Engineer: How can a small helical binder cover a hydrophobic patch while also satisfying the acidic, basic and polar groups around it? That is the problem posed by this site on the UPF0223 protein RBAM_014500.

The target sequence is: MEYQYPMNEDWTTEEAVDVIAFFQQVENAYEKGADRDRLLNAYRRFKEIVPGKAEEKKICSQFEADSTYSPYRTVKQAKQSDQAIIKM

The starting minibinder, 84 residues long, is: SPIEEIIRRARERAIRIARLDVSDDELYARQISALNAAKDEARDYVRSSGVPGDPDEITREVLYRLFPIFAIVLQDALLARRRQ

A model of the two together, with the target as the first chain:
Amino acid sequence: MEYQYPMNEDWTTEEAVDVIAFFQQVENAYEKGADRDRLLNAYRRFKEIVPGKAEEKKICSQFEADSTYSPYRTVKQAKQSDQAIIKM
Amino acid sequence: SPIEEIIRRARERAIRIARLDVSDDELYARQISALNAAKDEARDYVRSSGVPGDPDEITREVLYRLFPIFAIVLQDALLARRRQ
């Protein structure tokens, strides 16, 4: 089933692309594997755009509800792993 | 449709930009510029051609279709450059 990435009308073009890039890294982690450094860099950028914990949880929960992929577990595994590729 | 052609050309341009021998920062800047150019092209077409619909809503739908394409093309290019 297709789903849409989280969007916010207040984001600039750059911010929207960078948020989508983070969620695409989460998808990669569940499907073919994600490069650990790229995933963590994308997450760091996502947190710059969405610094509030409540808003982050809301956006990530919506993505998980729509996709079945957990951004939280993916980031947690990437932080704890020493593997170059994160595969969920 | 002319909108579908705008999207197709923008995808092809994103792929060509990804192959440029430029810094990672310049690659990112060029991808954002190409995405904004496609947005402007769609808006200009809608406003000049009299197609039914709200030009701003049509432009937003073009960006929704293009954002994932540009994000994945950029990410794949950055990963490939790291491996070299």
């Amino acid at each position: 089933m297709e789903y849409q990435y989280p969007m916010n009308e207040d984001w600039t073009t750059e911010e929207a692309v960078d948020v989508i890039a983070f969620f695409q890294q989460v998808e990669n982690a569940y499907e073919k594997g994600a490069d650990r450094d790229r995933l963590l860099n994308a997450y760091r950028r996502f947190k710059e755009i969405v610094p509030g914990k409540a808003e982050e949880k809301k956006i990530c929960s919506q993505f998980e509800a729509d996709s079945t992929y957990s951004p939280y577990r993916t980031v947690k595994q990437a932080k704890q792993s020493d593997q170059a590729i994160i595969k969920m | 449709s002319p909108i579908e052609e705008i999207i197709r050309r923008a995808r092809e341009r994103a792929i060509r930009i990804a192959r440029l021998d430029v810094s990672d920062d310049e690659l990112y800047a060029r991808q954002i510029s190409a995405l904004n150019a496609a947005k402007d092209e769609a808006r200009d077409y809608v406003r000049s051609s009299g197609v039914p619909g709200d030009p701003d809503e049509i432009t937003r739908e073009v960006l929704y279709r293009l954002f994932p394409i540009f994000a994945i093309v950029l990410q794949d290019a950055l990963l490939a450059r790291r491996r070299q």

Analyst: Every structure and binding outcome here is computed rather than measured. Each step is compared with the parent, the best design up to that point.

Engineer: The first swap is Y64D, in the binder's third helix, where tyrosine rests against target M7. What happens?

Analyst: It is predicted to be very damaging, and the binder has no reliable placement. A short, charged aspartate is probably a poor substitute for a ring lying against methionine.

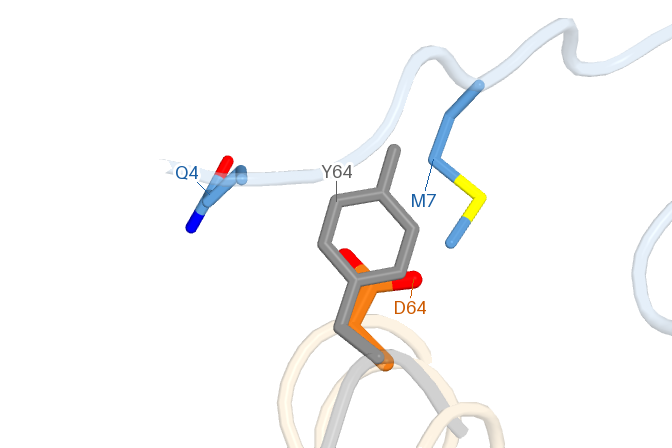
Y64D is overlaid on the parent's pose near target Q4 and M7, with the old side chain gray, the new one orange and target residues blue. Each close-up shows one of several predicted models, with close polar atoms joined by dashes; only those that persist from model to model count as bonds in the text.

Engineer: What about L78V? Farther along that helix, the leucine's backbone hydrogen-bonds to target R38.

Analyst: The modelled interaction gets weaker, and the pose becomes uncertain. A backbone bond does not explain a side-chain preference, though valine's lower helix propensity might.

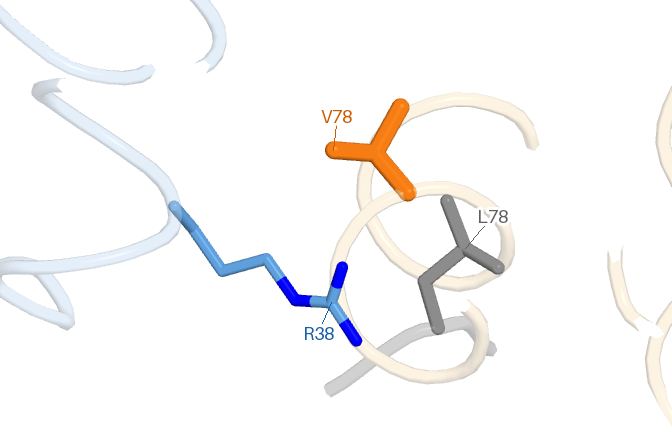
L78V is overlaid on the parent's pose beside target R38.

Engineer: And I72L+L78K? The backbones of these third-helix residues bond to target Q24 and R38, respectively.

Analyst: This is expected to be a much weaker binder, with no dependable pose. Lysine may repel R38, but the two swaps cannot be separated.

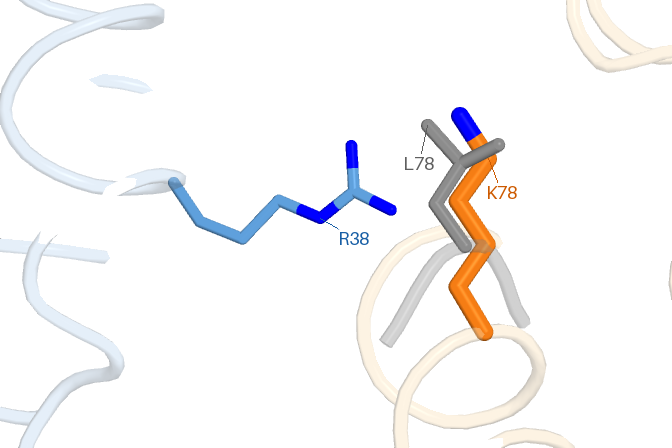
L78K is overlaid on the parent's pose near target R38.

Engineer: In the binder's second helix, I32 nestles against target T13, E14 and V17. How does I32N fare?

Analyst: The modelled interaction gets far weaker, leaving the docking unclear. Asparagine is similar in size but polar, suggesting that this spot needs a hydrophobic surface.

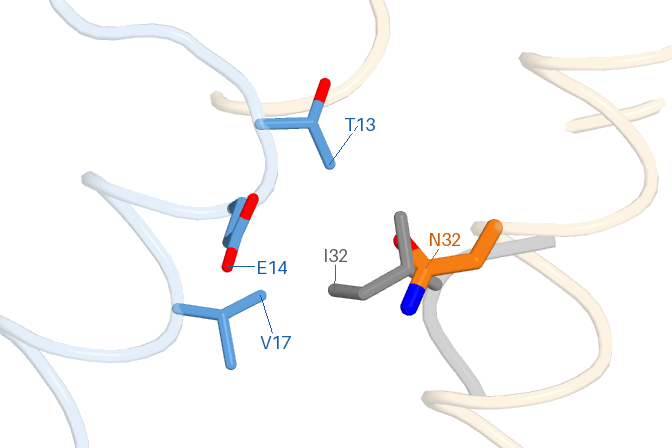
I32N is shown with target T13, E14 and V17.

Engineer: I32T+F67L changes that isoleucine and a third-helix phenylalanine touching target M7, A16 and I20. What follows?

Analyst: The pair is predicted to be damaging, and no trustworthy arrangement emerges. Both swaps reduce nonpolar surface, so either could contribute.

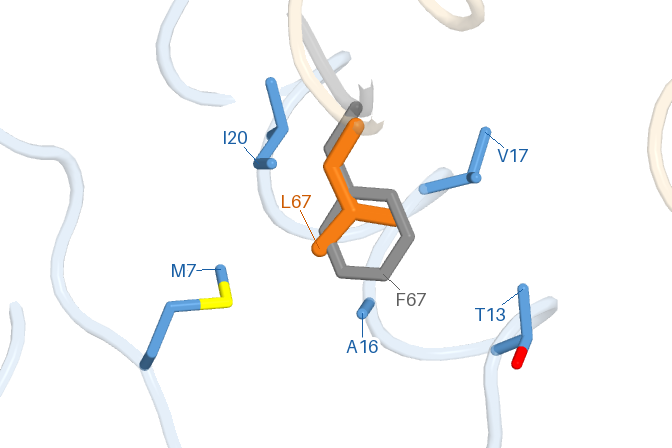
F67L is shown among target M7, A16, V17 and I20.

Engineer: What does Y28T do? This second-helix tyrosine lies against target E14 and hydrogen-bonds to D18.

Analyst: A much weaker binder is expected, with its position unresolved. Threonine keeps a hydroxyl but probably lacks the reach to make those contacts.

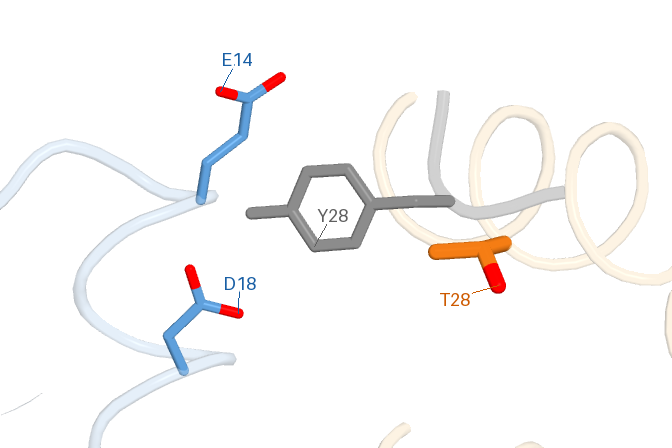
Y28T is shown with target E14 and D18.

Engineer: Next is Y64T+L79R. The tyrosine contacts target M7, while the third-helix leucine only grazes target D35 and R38.

Analyst: Together they are predicted to be very damaging, with no settled pose. Losing the ring is a plausible cause, as with Y64D, although arginine may contribute. The starting design remains the parent.

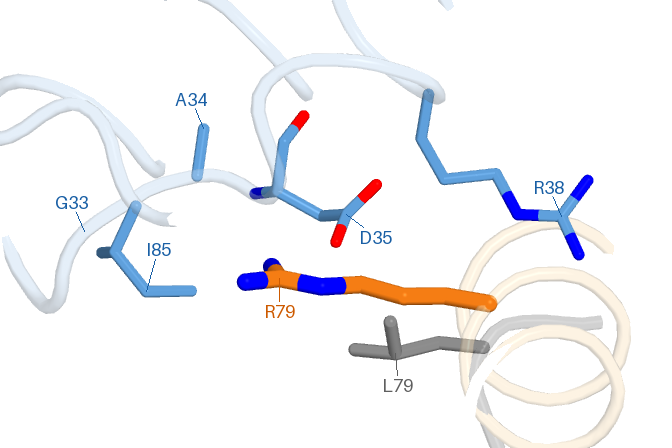
L79R is overlaid on the parent's pose near target D35 and R38.

Engineer: What about L79E alone, replacing that same leucine beside target D35 and R38?

Analyst: The modelled interaction gets much stronger, and L79E is carried forward. Glutamate hydrogen-bonds to target Q25 and forms a salt bridge with K32, so charge pairing probably helps. Binder A71 and Q75 gain contact with target V17 and Q24, respectively, while binder L78 loses its backbone bond.

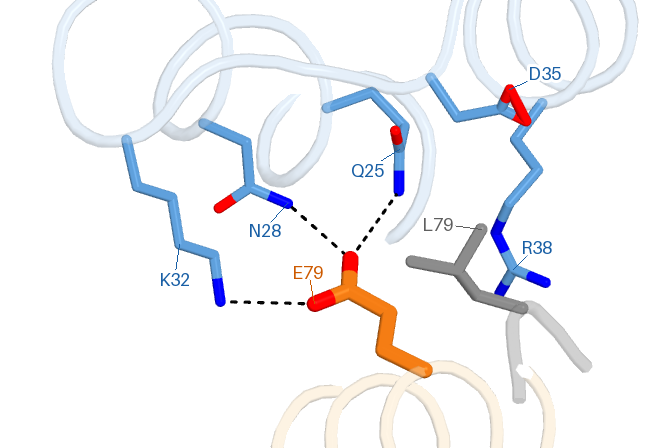
L79E is shown with target Q25, K32, D35 and R38.

Engineer: In this parent, third-helix Q75 leans on target A21 and Q24. How does Q75S compare?

Analyst: It is expected to be a weaker binder. Serine only brushes target Q24 and Q25, and binder A71 and R82 lose packing too. The shorter side chain probably leaves a gap.

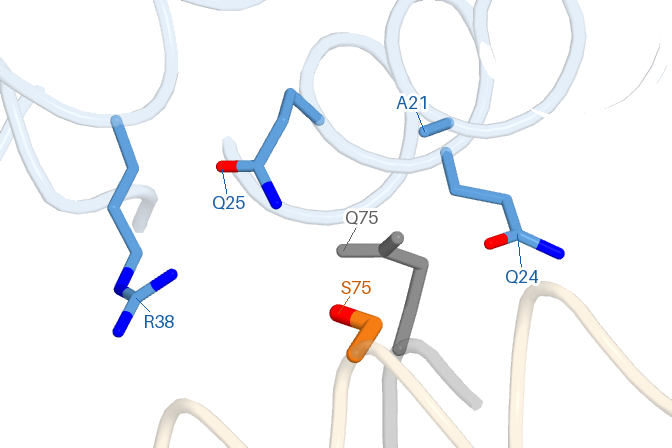
Q75S is shown near target A21, Q24 and Q25.

Engineer: And R60A? This third-helix arginine lies against target E9 and forms a salt bridge with it.

Analyst: The swap is predicted to be highly damaging. Alanine makes no lasting target contact, and binder A71 and Q75 lose some packing. The charge pair may steady the helix's placement.

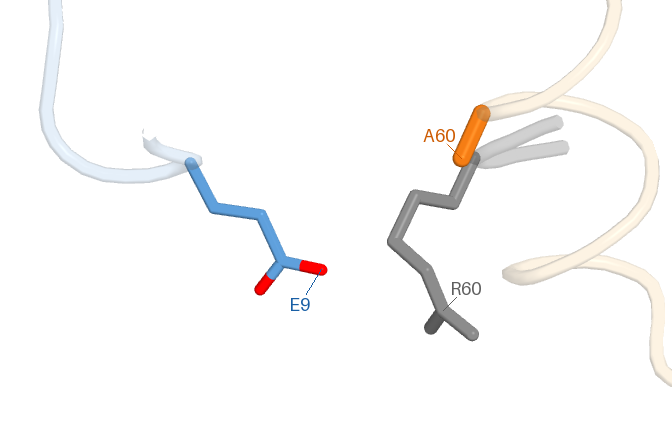
R60A is shown beside target E9.

Engineer: Y28R replaces the tyrosine that touches target E14 and bonds to D18. What is the result?

Analyst: The modelled interaction gets far weaker. Arginine still touches E14 and forms a salt bridge with D18, although binder A71 loses target V17. The local contacts do not explain so large a decline.

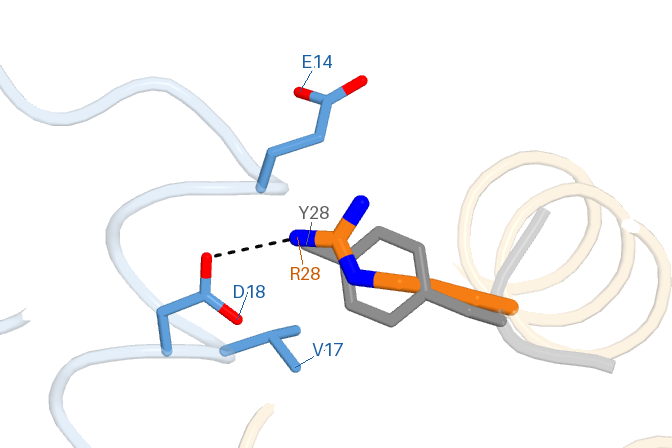
Y28R is shown with target E14, V17 and D18.

Engineer: What of Y28E+N36Y, changing that tyrosine and a second-helix asparagine that touches and hydrogen-bonds to target T13?

Analyst: This is expected to be a much weaker binder, without a credible docking position. Glutamate may repel target E14 and D18, and the new tyrosine may crowd T13, but neither effect is isolated.

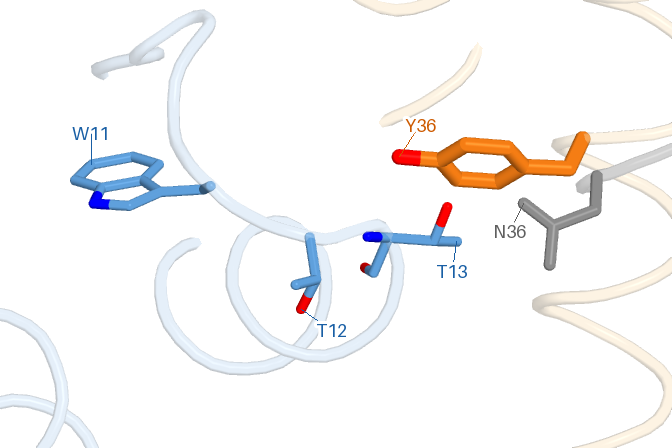
N36Y is overlaid on the parent's pose near target W11, T12 and T13.

Engineer: How about F67V? In the current parent, the phenylalanine contacts target M7 and A16.

Analyst: It is predicted to be highly advantageous and joins the parent. Valine keeps both contacts and adds target I20. A compact side chain may let the helix sit more snugly on this hydrophobic patch.

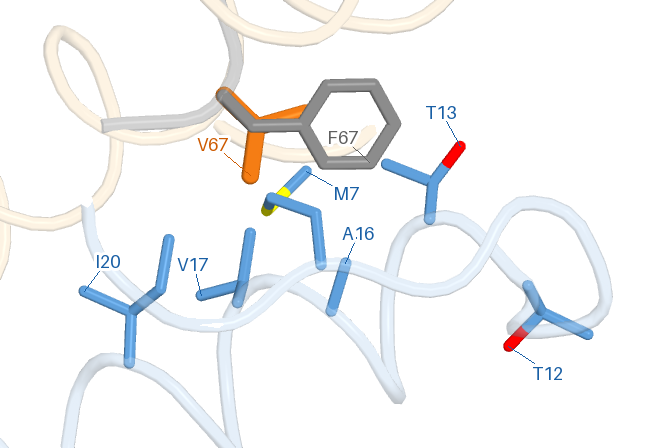
F67V is shown among target M7, A16, V17 and I20.

Engineer: Third-helix L74 just skims target V17. What does L74Y do?

Analyst: The modelled interaction gets much weaker. Tyrosine finds no consistent partner, binder V67 gains target V17, and binder Q75 loses target Q24. The bulky ring may shift the helix, but the contacts leave the cause unclear.

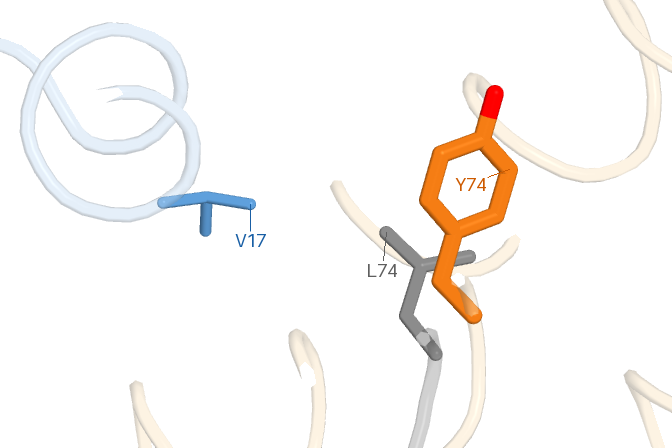
L74Y is shown beside target V17.

Engineer: And V67L, where valine sits against target M7, A16 and I20?

Analyst: A far weaker binder is expected. Leucine keeps M7 and A16, but both it and binder P68 lose I20, and binder K39 loses a hydrogen bond to target T13. Shape seems to matter here as well as hydrophobicity.

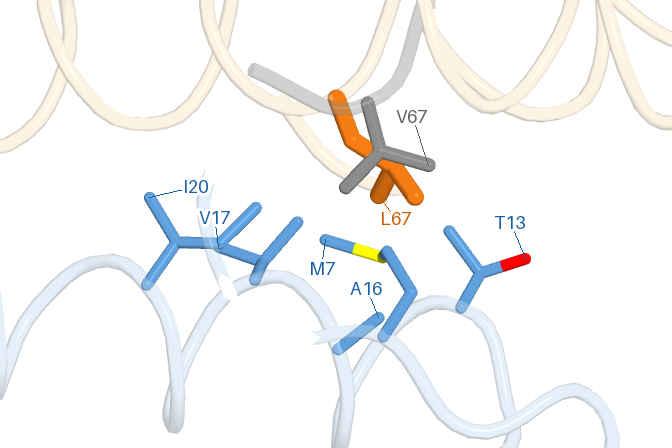
V67L is shown with target M7, A16 and I20.

Engineer: The next step is Y28F+I72Y. The tyrosine contacts target E14 and D18, and the isoleucine lightly touches target Y5 and Q24.

Analyst: The combination is predicted to be very damaging. Phenylalanine keeps E14 but cannot hydrogen-bond to D18. Binder Y72 bonds to target Y5 and E27 and rests on Q24, while contacts shift elsewhere. The missing hydroxyl may outweigh these gains, consistent with the other Y28 swaps, but I72Y could share the blame.

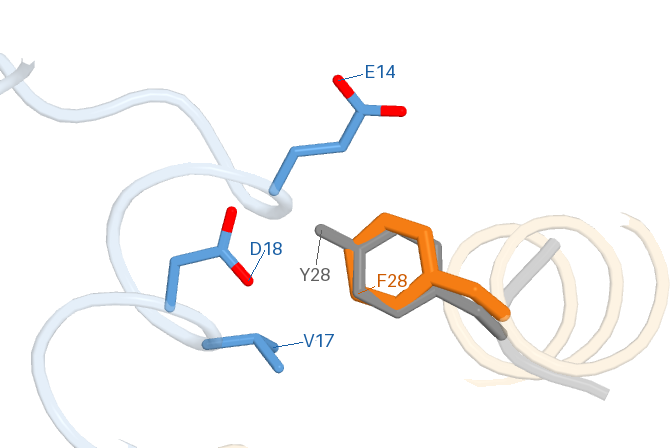
Y28F is shown with target E14, V17 and D18.

Engineer: What about N36E+I72R? The asparagine bonds to target T13, and the isoleucine again only brushes target Y5 and Q24.

Analyst: The modelled interaction gets stronger, so both swaps are kept. Glutamate preserves the T13 contacts. Arginine forms a salt bridge with target E27, lies against Q24 and bonds to it through the binder backbone. That charge pair may help, but other contacts rearrange too, and neither swap can take sole credit.

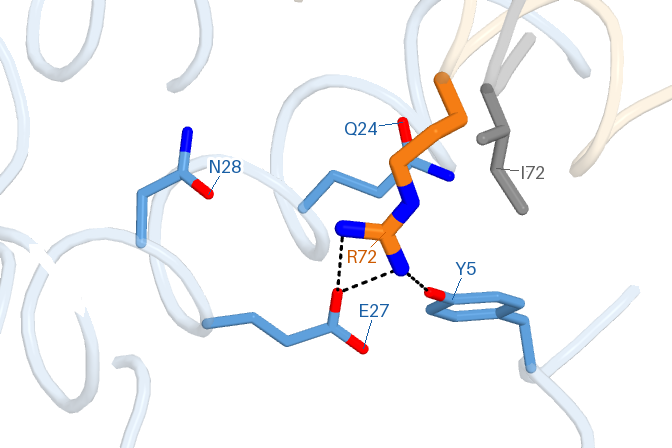
I72R is shown with target Y5, Q24, E27 and N28.

Engineer: How does V67M+D76E fare? Valine now contacts target M7, A16, V17 and I20, while the third-helix aspartate grazes target K32.

Analyst: The pair is predicted to be damaging. Methionine loses V17, and glutamate has no persistent target contact. This fits a preference for compact valine, though D76E may also matter.

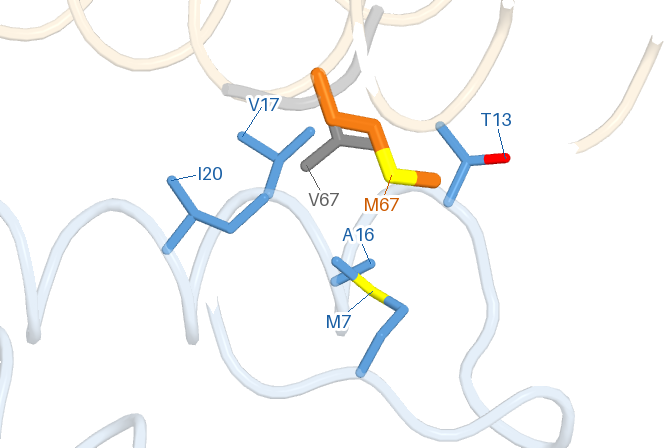
V67M is shown among target M7, A16, V17 and I20.

Engineer: And L63F+R82A, both in the third helix? Leucine scarcely reaches target T13, while arginine forms a salt bridge with target D35 and lies against the positive R38.

Analyst: This is expected to be a stronger binder, and both swaps are retained. Phenylalanine settles against T13, alanine only skims R38, and binder E79 regains its bond to target Q25. Added packing, reduced charge repulsion or both may outweigh the lost salt bridge.

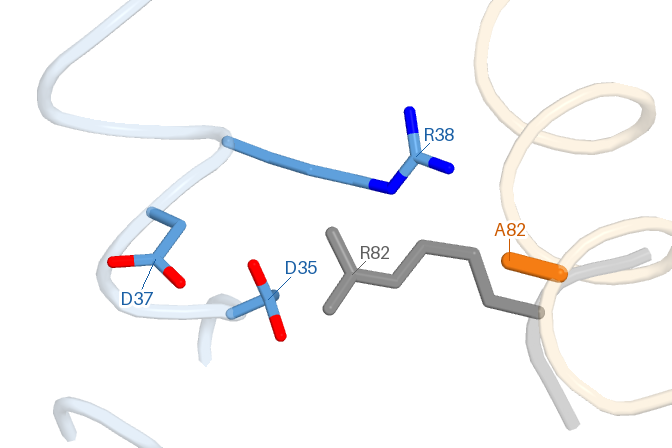
R82A is shown near target D35, D37 and R38.

Engineer: Which design ranks best overall?

Analyst: The one carrying N36E+L63F+F67V+I72R+L79E+R82A. It has a confidently modelled interface and is expected to be a much stronger binder than the start.

Its sequence is: SPIEEIIRRARERAIRIARLDVSDDELYARQISALEAAKDEARDYVRSSGVPGDPDEITREVFYRLVPIFARVLQDALEARARQ

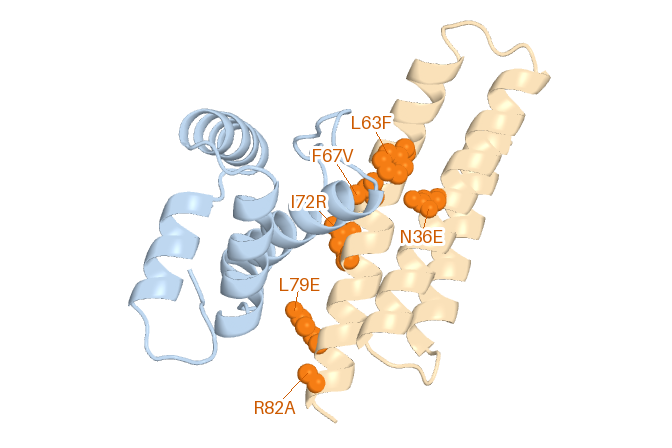
The final complex shows the target in pale blue and the binder in pale orange, with side chains that differ from the start as orange spheres.

Engineer: What does this target want from a binder?

Analyst: The predictions favor a closely fitting hydrophobic center. On the binder's third helix, compact V67 covers target M7, A16, V17 and I20, flanked by binder Y64, P68 and A71. On the second helix, they favor nonpolar I32 against target T13 and V17, and Y28 with its ring on target E14 and its hydroxyl toward D18. Binder L35, E36 and F63 also gather around target T13.

Around that center, they favor complementary charges and enough reach: binder R60 with target E9, binder E79 with target K32 and Q25, and binder Q75 against target A21. Binder R72 ends up bonding to target Y5 and Q24, though support for it, as for E36, F63 and A82, comes only from paired swaps.

In the binder, the predictions argue against larger side chains at 67, tyrosine at 74, small polar residues at 32 or 64, shortening R60 or Q75, and replacing Y28, even when the replacement makes a salt bridge. More tentatively, they favor keeping positive charge away from target R38.